Substitutions in a minibinder against a Thalassospira receiver domain protein

The target was the cyclic-phosphate processing Receiver domain-containing protein from Thalassospira.

Target sequence, possibly one domain of the protein: MTYSLFIDDERFPVDDKAIIVRSVEAAIAYVRENGAPRHVSFDNDLGPGKREGWEFARWLVEYDLDLRRLPEDFTFSVHSQNCVRGPYIEGTLNRYLCDRQSDFTD

Starting binder sequence: SEAAEELLERFGDEFDEDQIEFVMEMDEDELLDFFAFVFETLANADLDEERRERYERVLEFLMEILRVFFGIDEEEIFEFLMERRR

The predicted pose of the binder on its target:
């Protein structure tokens, strides 16, 4: 199944067909049960005391590492207004995906 | 620490305590990698003015941490960035 994932504790995606998850735990469970998303849109701040979107981004890197479970055309976006952690999510995923693309072209 | 309190005073208008602590817990390699990404984004990406200003403030913050806590000045940071282009 091809799907987009939207992780946010309150807001709604523009794409009304995106799967909404309200926590990192819910996001991980959904991916484990349903396979890799084609696109993920990240918020970072998911509520007081909750794990944050940057933690899910790192989980996705680990999810892909050995078996390349994310599709070759996987994309992401960051809709977080957190001016430190948003760029951190972008940096983490952009570097990983850029390095991964190099492996595909070898 | 006294240096952490000074960073909070200087950057607290833009960054809250959790954001500052997040970056301060990074090691030198993580900080340099994050700096490089922010710098490359500012140089290459099409950012609106608001996001550009936010990335500029993050860059300034990271540079200050590298200088204050790791003794890495602007020249050393630029050498690191040039090496990444090779």

The structures and the effect of every sequence change were computed predictions, not measurements.

The first mutant took the starting design as its template and put tyrosine in place of binder Phe22 and methionine in place of Phe34. In helix 2, Phe22 had rested against target Trp54, Arg85 and Tyr88, while Phe34 in helix 3 had covered target Pro87 and Tyr88. The pair gave a loss in predicted affinity, and the template was unchanged. The binder could no longer be placed reliably on the target. Disturbed packing around target Tyr88 was a plausible cause, though neither substitution could be blamed alone.

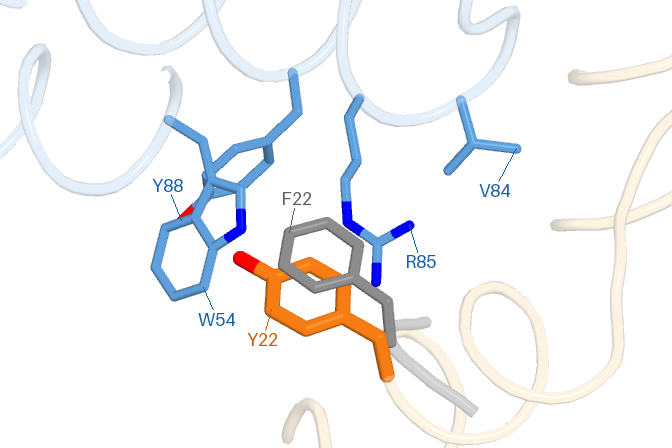
Tyrosine (orange) in place of binder Phe22 (gray), with the mutant laid onto the template's pose and target Trp54, Val84, Arg85 and Tyr88 in blue. The close-ups each come from a single predicted structure, whose polar contacts are dashed; the text counts only contacts that most of the models share.

The next mutant had tyrosine in place of binder Phe37 and proline in place of Arg84. Phe37, in helix 3, had touched target Pro87, Glu90, Gly91 and Asn94, and Arg84, in the binder's tail, had sat near the like charge of target Arg95. With both changes, binding was expected to increase, and this mutant became the template. Tyr37 lay along target Glu90, Gly91, Asn94 and Arg95, while Pro84 made no lasting contact. Binder Glu40 gained a salt bridge to target Arg95, and binder Glu30 lost one to target Arg58. Either a ring better suited to polar neighbours or relief of charge repulsion could have helped.

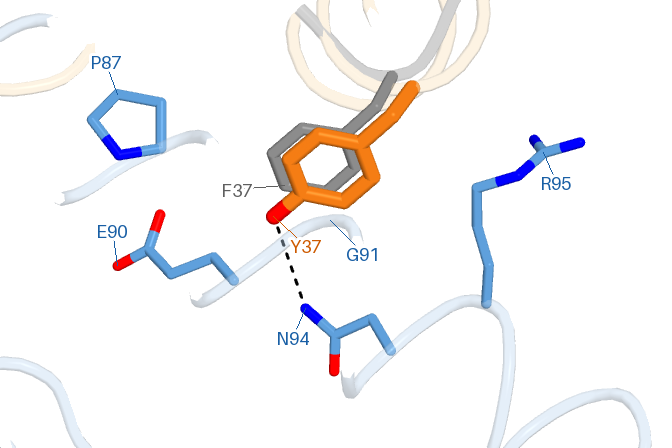
Tyrosine in place of binder Phe37, with target Pro87, Glu90, Gly91, Asn94 and Arg95.

Leucine was then tried in place of binder Val58, a helix 4 residue that had only grazed target Cys83. This one was a keeper, predicted to bind better, and became the template. Leu58 reached target Pro87, suggesting that the longer nonpolar side chain filled space that valine had left open. Binder Glu30 also regained its salt bridge to target Arg58 and formed a hydrogen bond to target Tyr88.

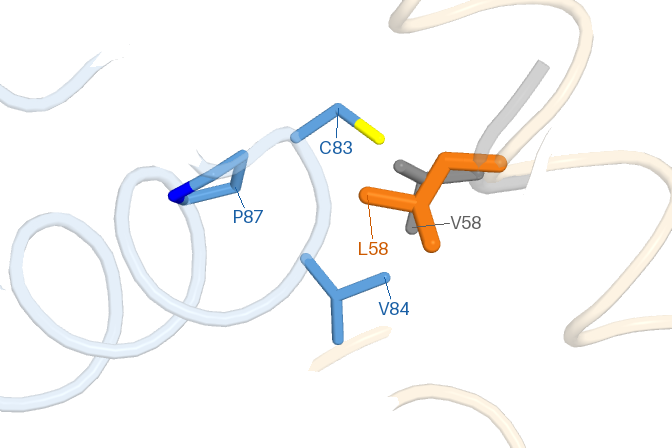
Leucine in place of binder Val58, with target Cys83, Val84 and Pro87.

Histidine in place of binder Phe34 changed the helix 3 ring that had lain against target Pro87 and Tyr88. The result was a large loss in predicted affinity, and the template kept Phe34. No dependable binding arrangement emerged. Histidine's smaller, more polar ring was probably a poor partner for the nonpolar faces of proline and tyrosine.

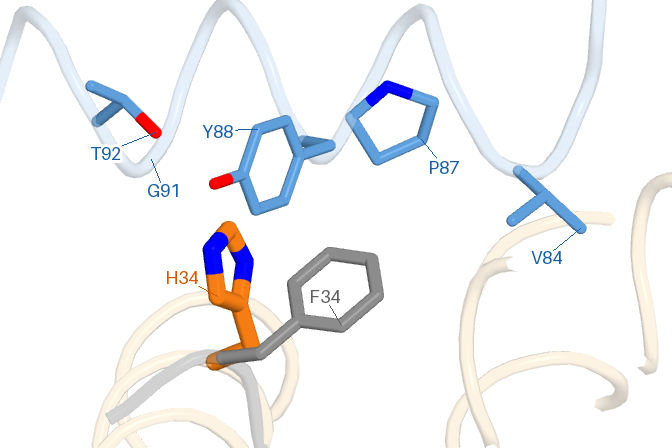
Histidine in place of binder Phe34, with target Val84, Pro87, Tyr88, Gly91 and Thr92.

Another mutant carried tryptophan in place of binder Met26, which had touched target Tyr88 from the loop between helices 2 and 3. Binding was expected to decrease relative to the template, so the substitution was left behind. Trp26 still met target Tyr88, but binder Glu30 lost its bonds to target Arg58 and Tyr88, and binder Tyr37 lost a contact with target Pro87. The bulky indole may have shifted the neighbouring helix.

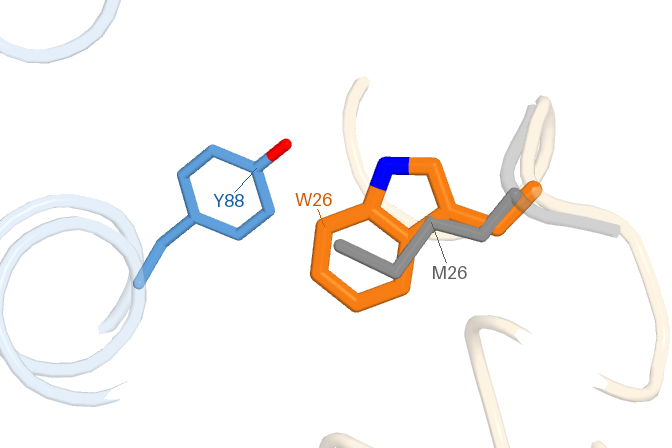
Tryptophan in place of binder Met26, with target Tyr88.

Isoleucine in place of binder Glu30 came together with phenylalanine in place of Leu58. From helix 3, Glu30 had formed a salt bridge to target Arg58 and a hydrogen bond to target Tyr88, while Leu58 had leaned on target Pro87. The mutant was dropped, as it was predicted to bind far worse. Its position on the target was too uncertain for contacts to be read. The missing charge pair, crowding by the larger ring, or both might have been responsible.

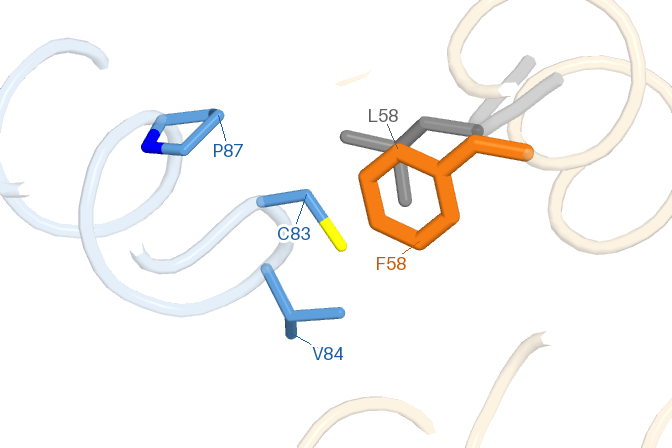
Phenylalanine in place of binder Leu58, with target Cys83, Val84 and Pro87.

Next came asparagine in place of binder Arg54, in helix 4, where the arginine had made only glancing contact with target Gln81 and Cys83. This brought a gain in predicted affinity, and Asn54 entered the template. It settled against target Cys83 and hydrogen-bonded to that residue's backbone. A short amide apparently matched the edge of this target loop better than a long, flexible, charged side chain.

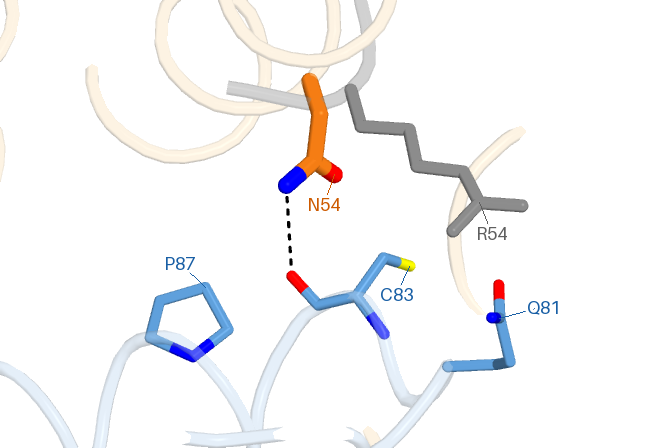
Asparagine in place of binder Arg54, with target Gln81, Cys83 and Pro87.

Glutamine was put in place of binder Phe22, whose ring in this template had contacted target Trp54, Val84, Arg85 and Tyr88. With glutamine there, binding was expected to decrease, and Phe22 stayed. Gln22 touched and hydrogen-bonded to target Arg85 but lost the other partners, and binder Asp18 lost its salt bridge to the same arginine. The new polar bond seemed not to repay the loss of aromatic packing.

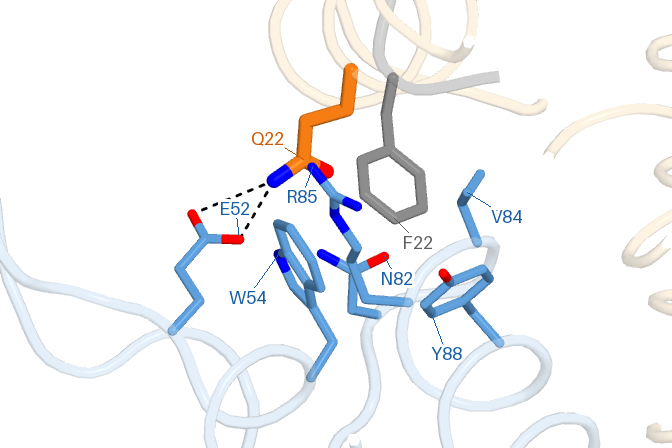
Glutamine in place of binder Phe22, with target Glu52, Trp54, Asn82, Val84, Arg85 and Tyr88.

Threonine in place of the binder's own Arg85 altered a tail residue that had lain near the positive charge of target Arg95. The prediction showed no real gain or loss, and the template stood. Thr85 had no consistent contact with the target. Any repulsion from this position had probably been minor, perhaps because the tail could move away.

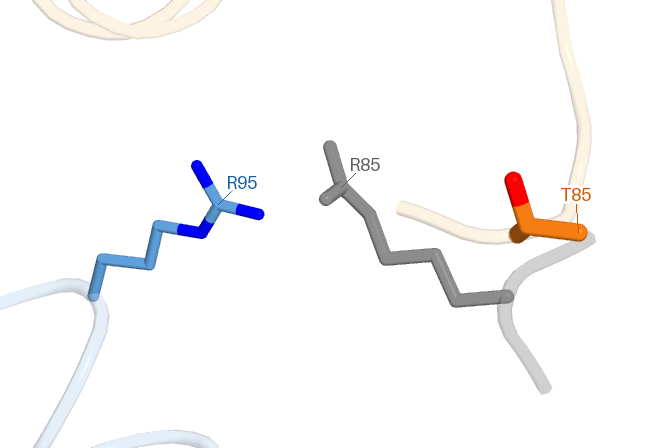
Threonine in place of binder Arg85, with target Arg95.

The following mutant combined leucine in place of binder Met26 with phenylalanine in place of Tyr55. Met26 had touched target Tyr88, and Tyr55, in helix 4, had rested on target Pro87 while hydrogen-bonding to target Glu90. Together they yielded a gain in predicted affinity, and both were carried forward. Leu26 and Phe55 kept the same packing partners, though the hydrogen bond went with the hydroxyl. Salt bridges appeared from binder Glu40 to target Arg95, a pairing that came and went between models, and from binder Arg85 to target Asp99. Binder Phe22 lost touch with target Val84. Better nonpolar fit at either position could have explained the gain, and the hydroxyl appeared dispensable.

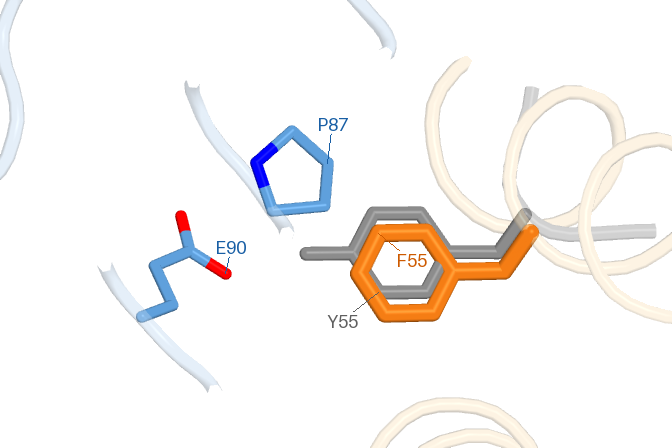
Phenylalanine in place of binder Tyr55, with target Pro87 and Glu90.

Arginine was tried in place of binder Tyr37, which had spanned target Pro87, Glu90, Gly91, Asn94 and Arg95 and hydrogen-bonded to that glutamate. Binding was expected to fall sharply relative to the template, which retained Tyr37. Arg37 lay against target Gly91, Thr92 and Arg95, with a hydrogen bond to the threonine, and binder Phe22 regained target Val84. A flat ring probably covered the helix surface exposed at the glycine better, and a positive charge beside target Arg95 may have added a penalty.

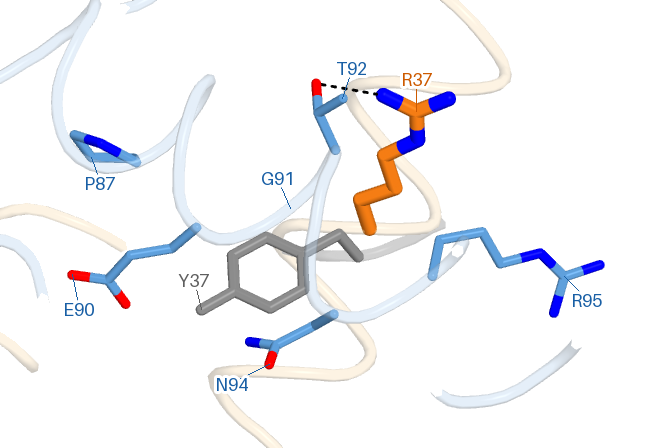
Arginine in place of binder Tyr37, with target Pro87, Glu90, Gly91, Thr92, Asn94 and Arg95.

A helix 3 mutant had leucine in place of binder Asp33 and histidine in place of Phe34. Asp33 had formed a salt bridge with target Arg95, and Phe34 had covered target Pro87 and Tyr88. This pair was dropped for weaker predicted binding. Leu33 touched the arginine without pairing with its charge, and His34 kept the old ring's partners. Binder Glu30 gained a hydrogen bond to target Tyr88, while binder Tyr37 lost target Asn94. Histidine was a suspect, given its earlier result alone, but the lost salt bridge could also have mattered.

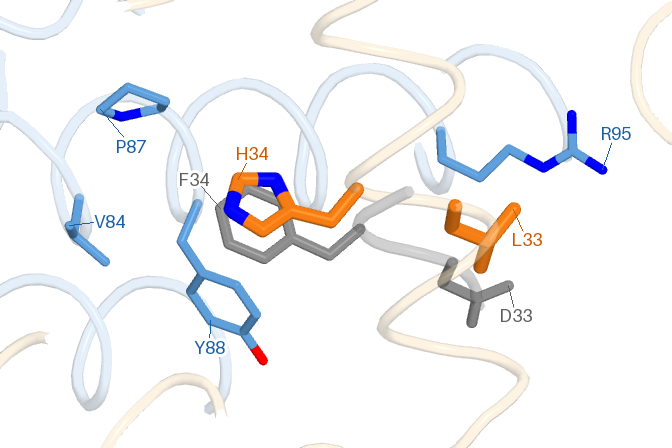
Histidine in place of binder Phe34 and leucine in place of Asp33, with target Val84, Pro87, Tyr88 and Arg95.

Valine then went in place of binder Phe22, which had sat against target Trp54, Arg85 and Tyr88. It produced a large loss in predicted affinity and was not kept. Val22 reached only target Arg85, and binder Asp18 lost its salt bridge to that residue. Being nonpolar was apparently not enough here, since the short side chain missed both target rings.

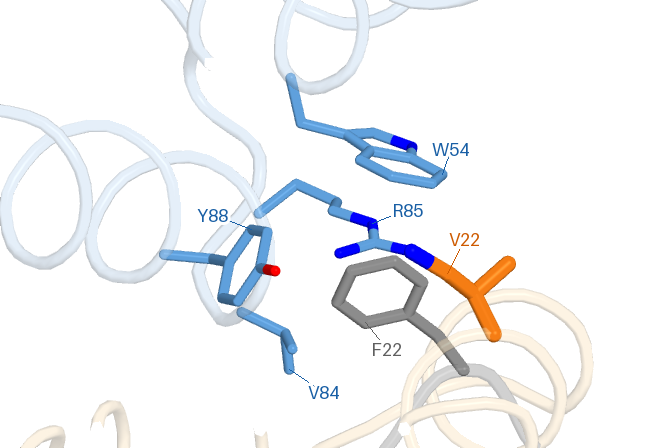
Valine in place of binder Phe22, with target Trp54, Val84, Arg85 and Tyr88.

Methionine in place of binder Phe22 was paired with phenylalanine in place of binder Arg85. Phe22 had the same partners as before, and the tail arginine had bridged to target Asp99 while lying near target Arg95. With this pair, binding was expected to decrease, leaving the template as it was. Met22 contacted target Arg85 and Tyr88 but not Trp54, and binder Phe85 found no stable partner. The cost could have come from losing either the tryptophan contact or the tail's salt bridge.

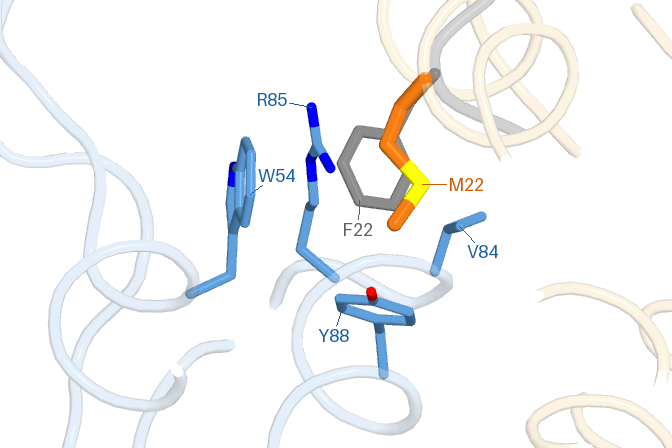
Methionine in place of binder Phe22, with target Trp54, Val84, Arg85 and Tyr88.

Another mutant had lysine in place of binder Leu58 and histidine in place of Arg86. Leu58 had pressed against target Pro87, whereas Arg86, at the binder's end, had merely brushed target Asp99. It was discarded, with far worse predicted binding. No trustworthy placement on the target was found. A charge in the nonpolar patch around target Pro87 seemed the likelier cause, although the substitutions were not tested separately.

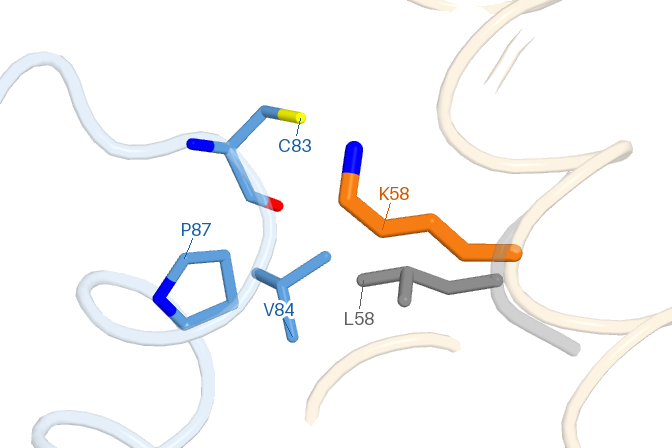
Lysine in place of binder Leu58, with target Cys83, Val84 and Pro87.

Asparagine in place of binder Gln19 shortened a helix 2 side chain that had hydrogen-bonded to target Asn82 and touched target Val84. The change led to a gain in predicted affinity and joined the template. Asn19 kept those contacts and added a hydrogen bond to target Arg85. Binder Leu58 also reached target Val84, while binder Asp18 lost its salt bridge to target Arg85. The shorter amide may have let the target loop sit more snugly against the binder.

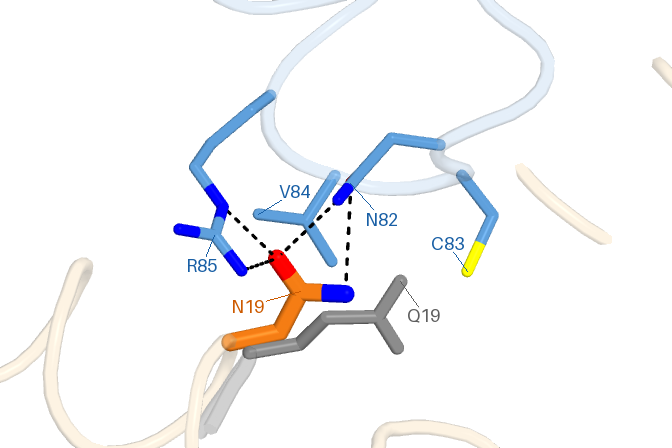
Asparagine in place of binder Gln19, with target Asn82, Cys83, Val84 and Arg85.

Aspartate in place of binder Glu30 was combined with arginine in place of Pro84. Glu30 had paired with target Arg58, and Pro84 had lacked a regular partner. Binding was expected to stay about level with the template, and neither substitution was adopted. Asp30 preserved the salt bridge, and the restored binder Arg84 lay against target Arg95 despite their like charges. Binder Glu40 lost its bridge to that target arginine, and binder Tyr37 traded target Asn94 for Pro87. These effects may have been small or may have cancelled.

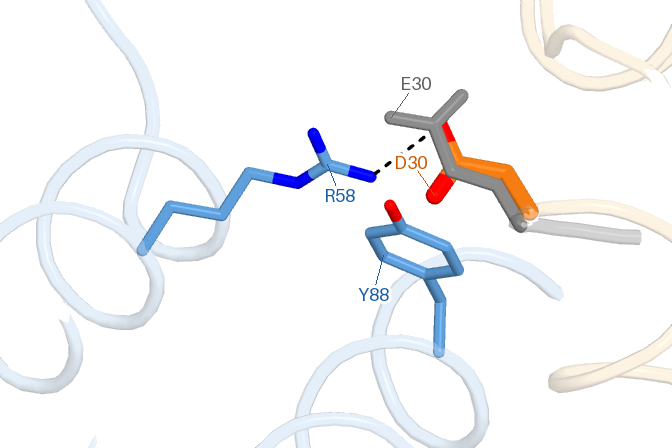
Aspartate in place of binder Glu30, with target Arg58 and Tyr88.

The best design overall differed from the start by Asn19, Leu26, Tyr37, Asn54, Phe55, Leu58 and Pro84. It was predicted to bind far better than the starting design, and its interface was modelled with confidence.

Final binder sequence: SEAAEELLERFGDEFDEDNIEFVMELDEDELLDFFAYVFETLANADLDEERRENFERLLEFLMEILRVFFGIDEEEIFEFLMEPRR

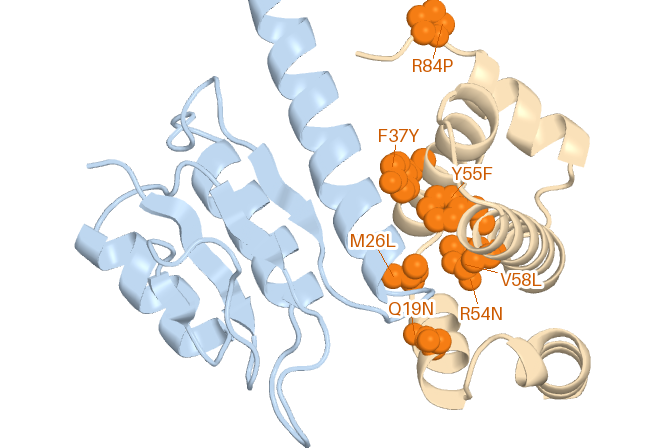
The whole final complex, with the target pale blue, the binder pale orange and the side chains that differ from the start as orange spheres.

The predictions favored a nonpolar centre over target Val84, Pro87 and Tyr88, built from binder Phe34, Leu26, Phe55 and Leu58, although Leu26 and Phe55 were only tested together. On either side they favored aromatic rings: phenylalanine at binder position 22 to reach target Trp54, Arg85 and Tyr88, and tyrosine, introduced alongside Pro84, at position 37 over target Gly91. Along the target stretch from Asn82 to Arg85, they preferred short hydrogen-bonding amides at binder positions 19 and 54. At the rim, the best design kept complementary charges, with binder Glu30 facing target Arg58, binder Asp33 and Glu40 facing target Arg95, and binder Arg51 facing target Glu90.

The predictions disfavored giving up the ring at binder position 22, as well as histidine at 34, arginine at 37 and tryptophan at 26. Mutants with lysine or phenylalanine at 58, or without the acid at 30 or 33, also fared worse, though each carried a second substitution. A new hydrogen bond tended to help when the surrounding packing was preserved, but not when it came at the expense of an aromatic ring.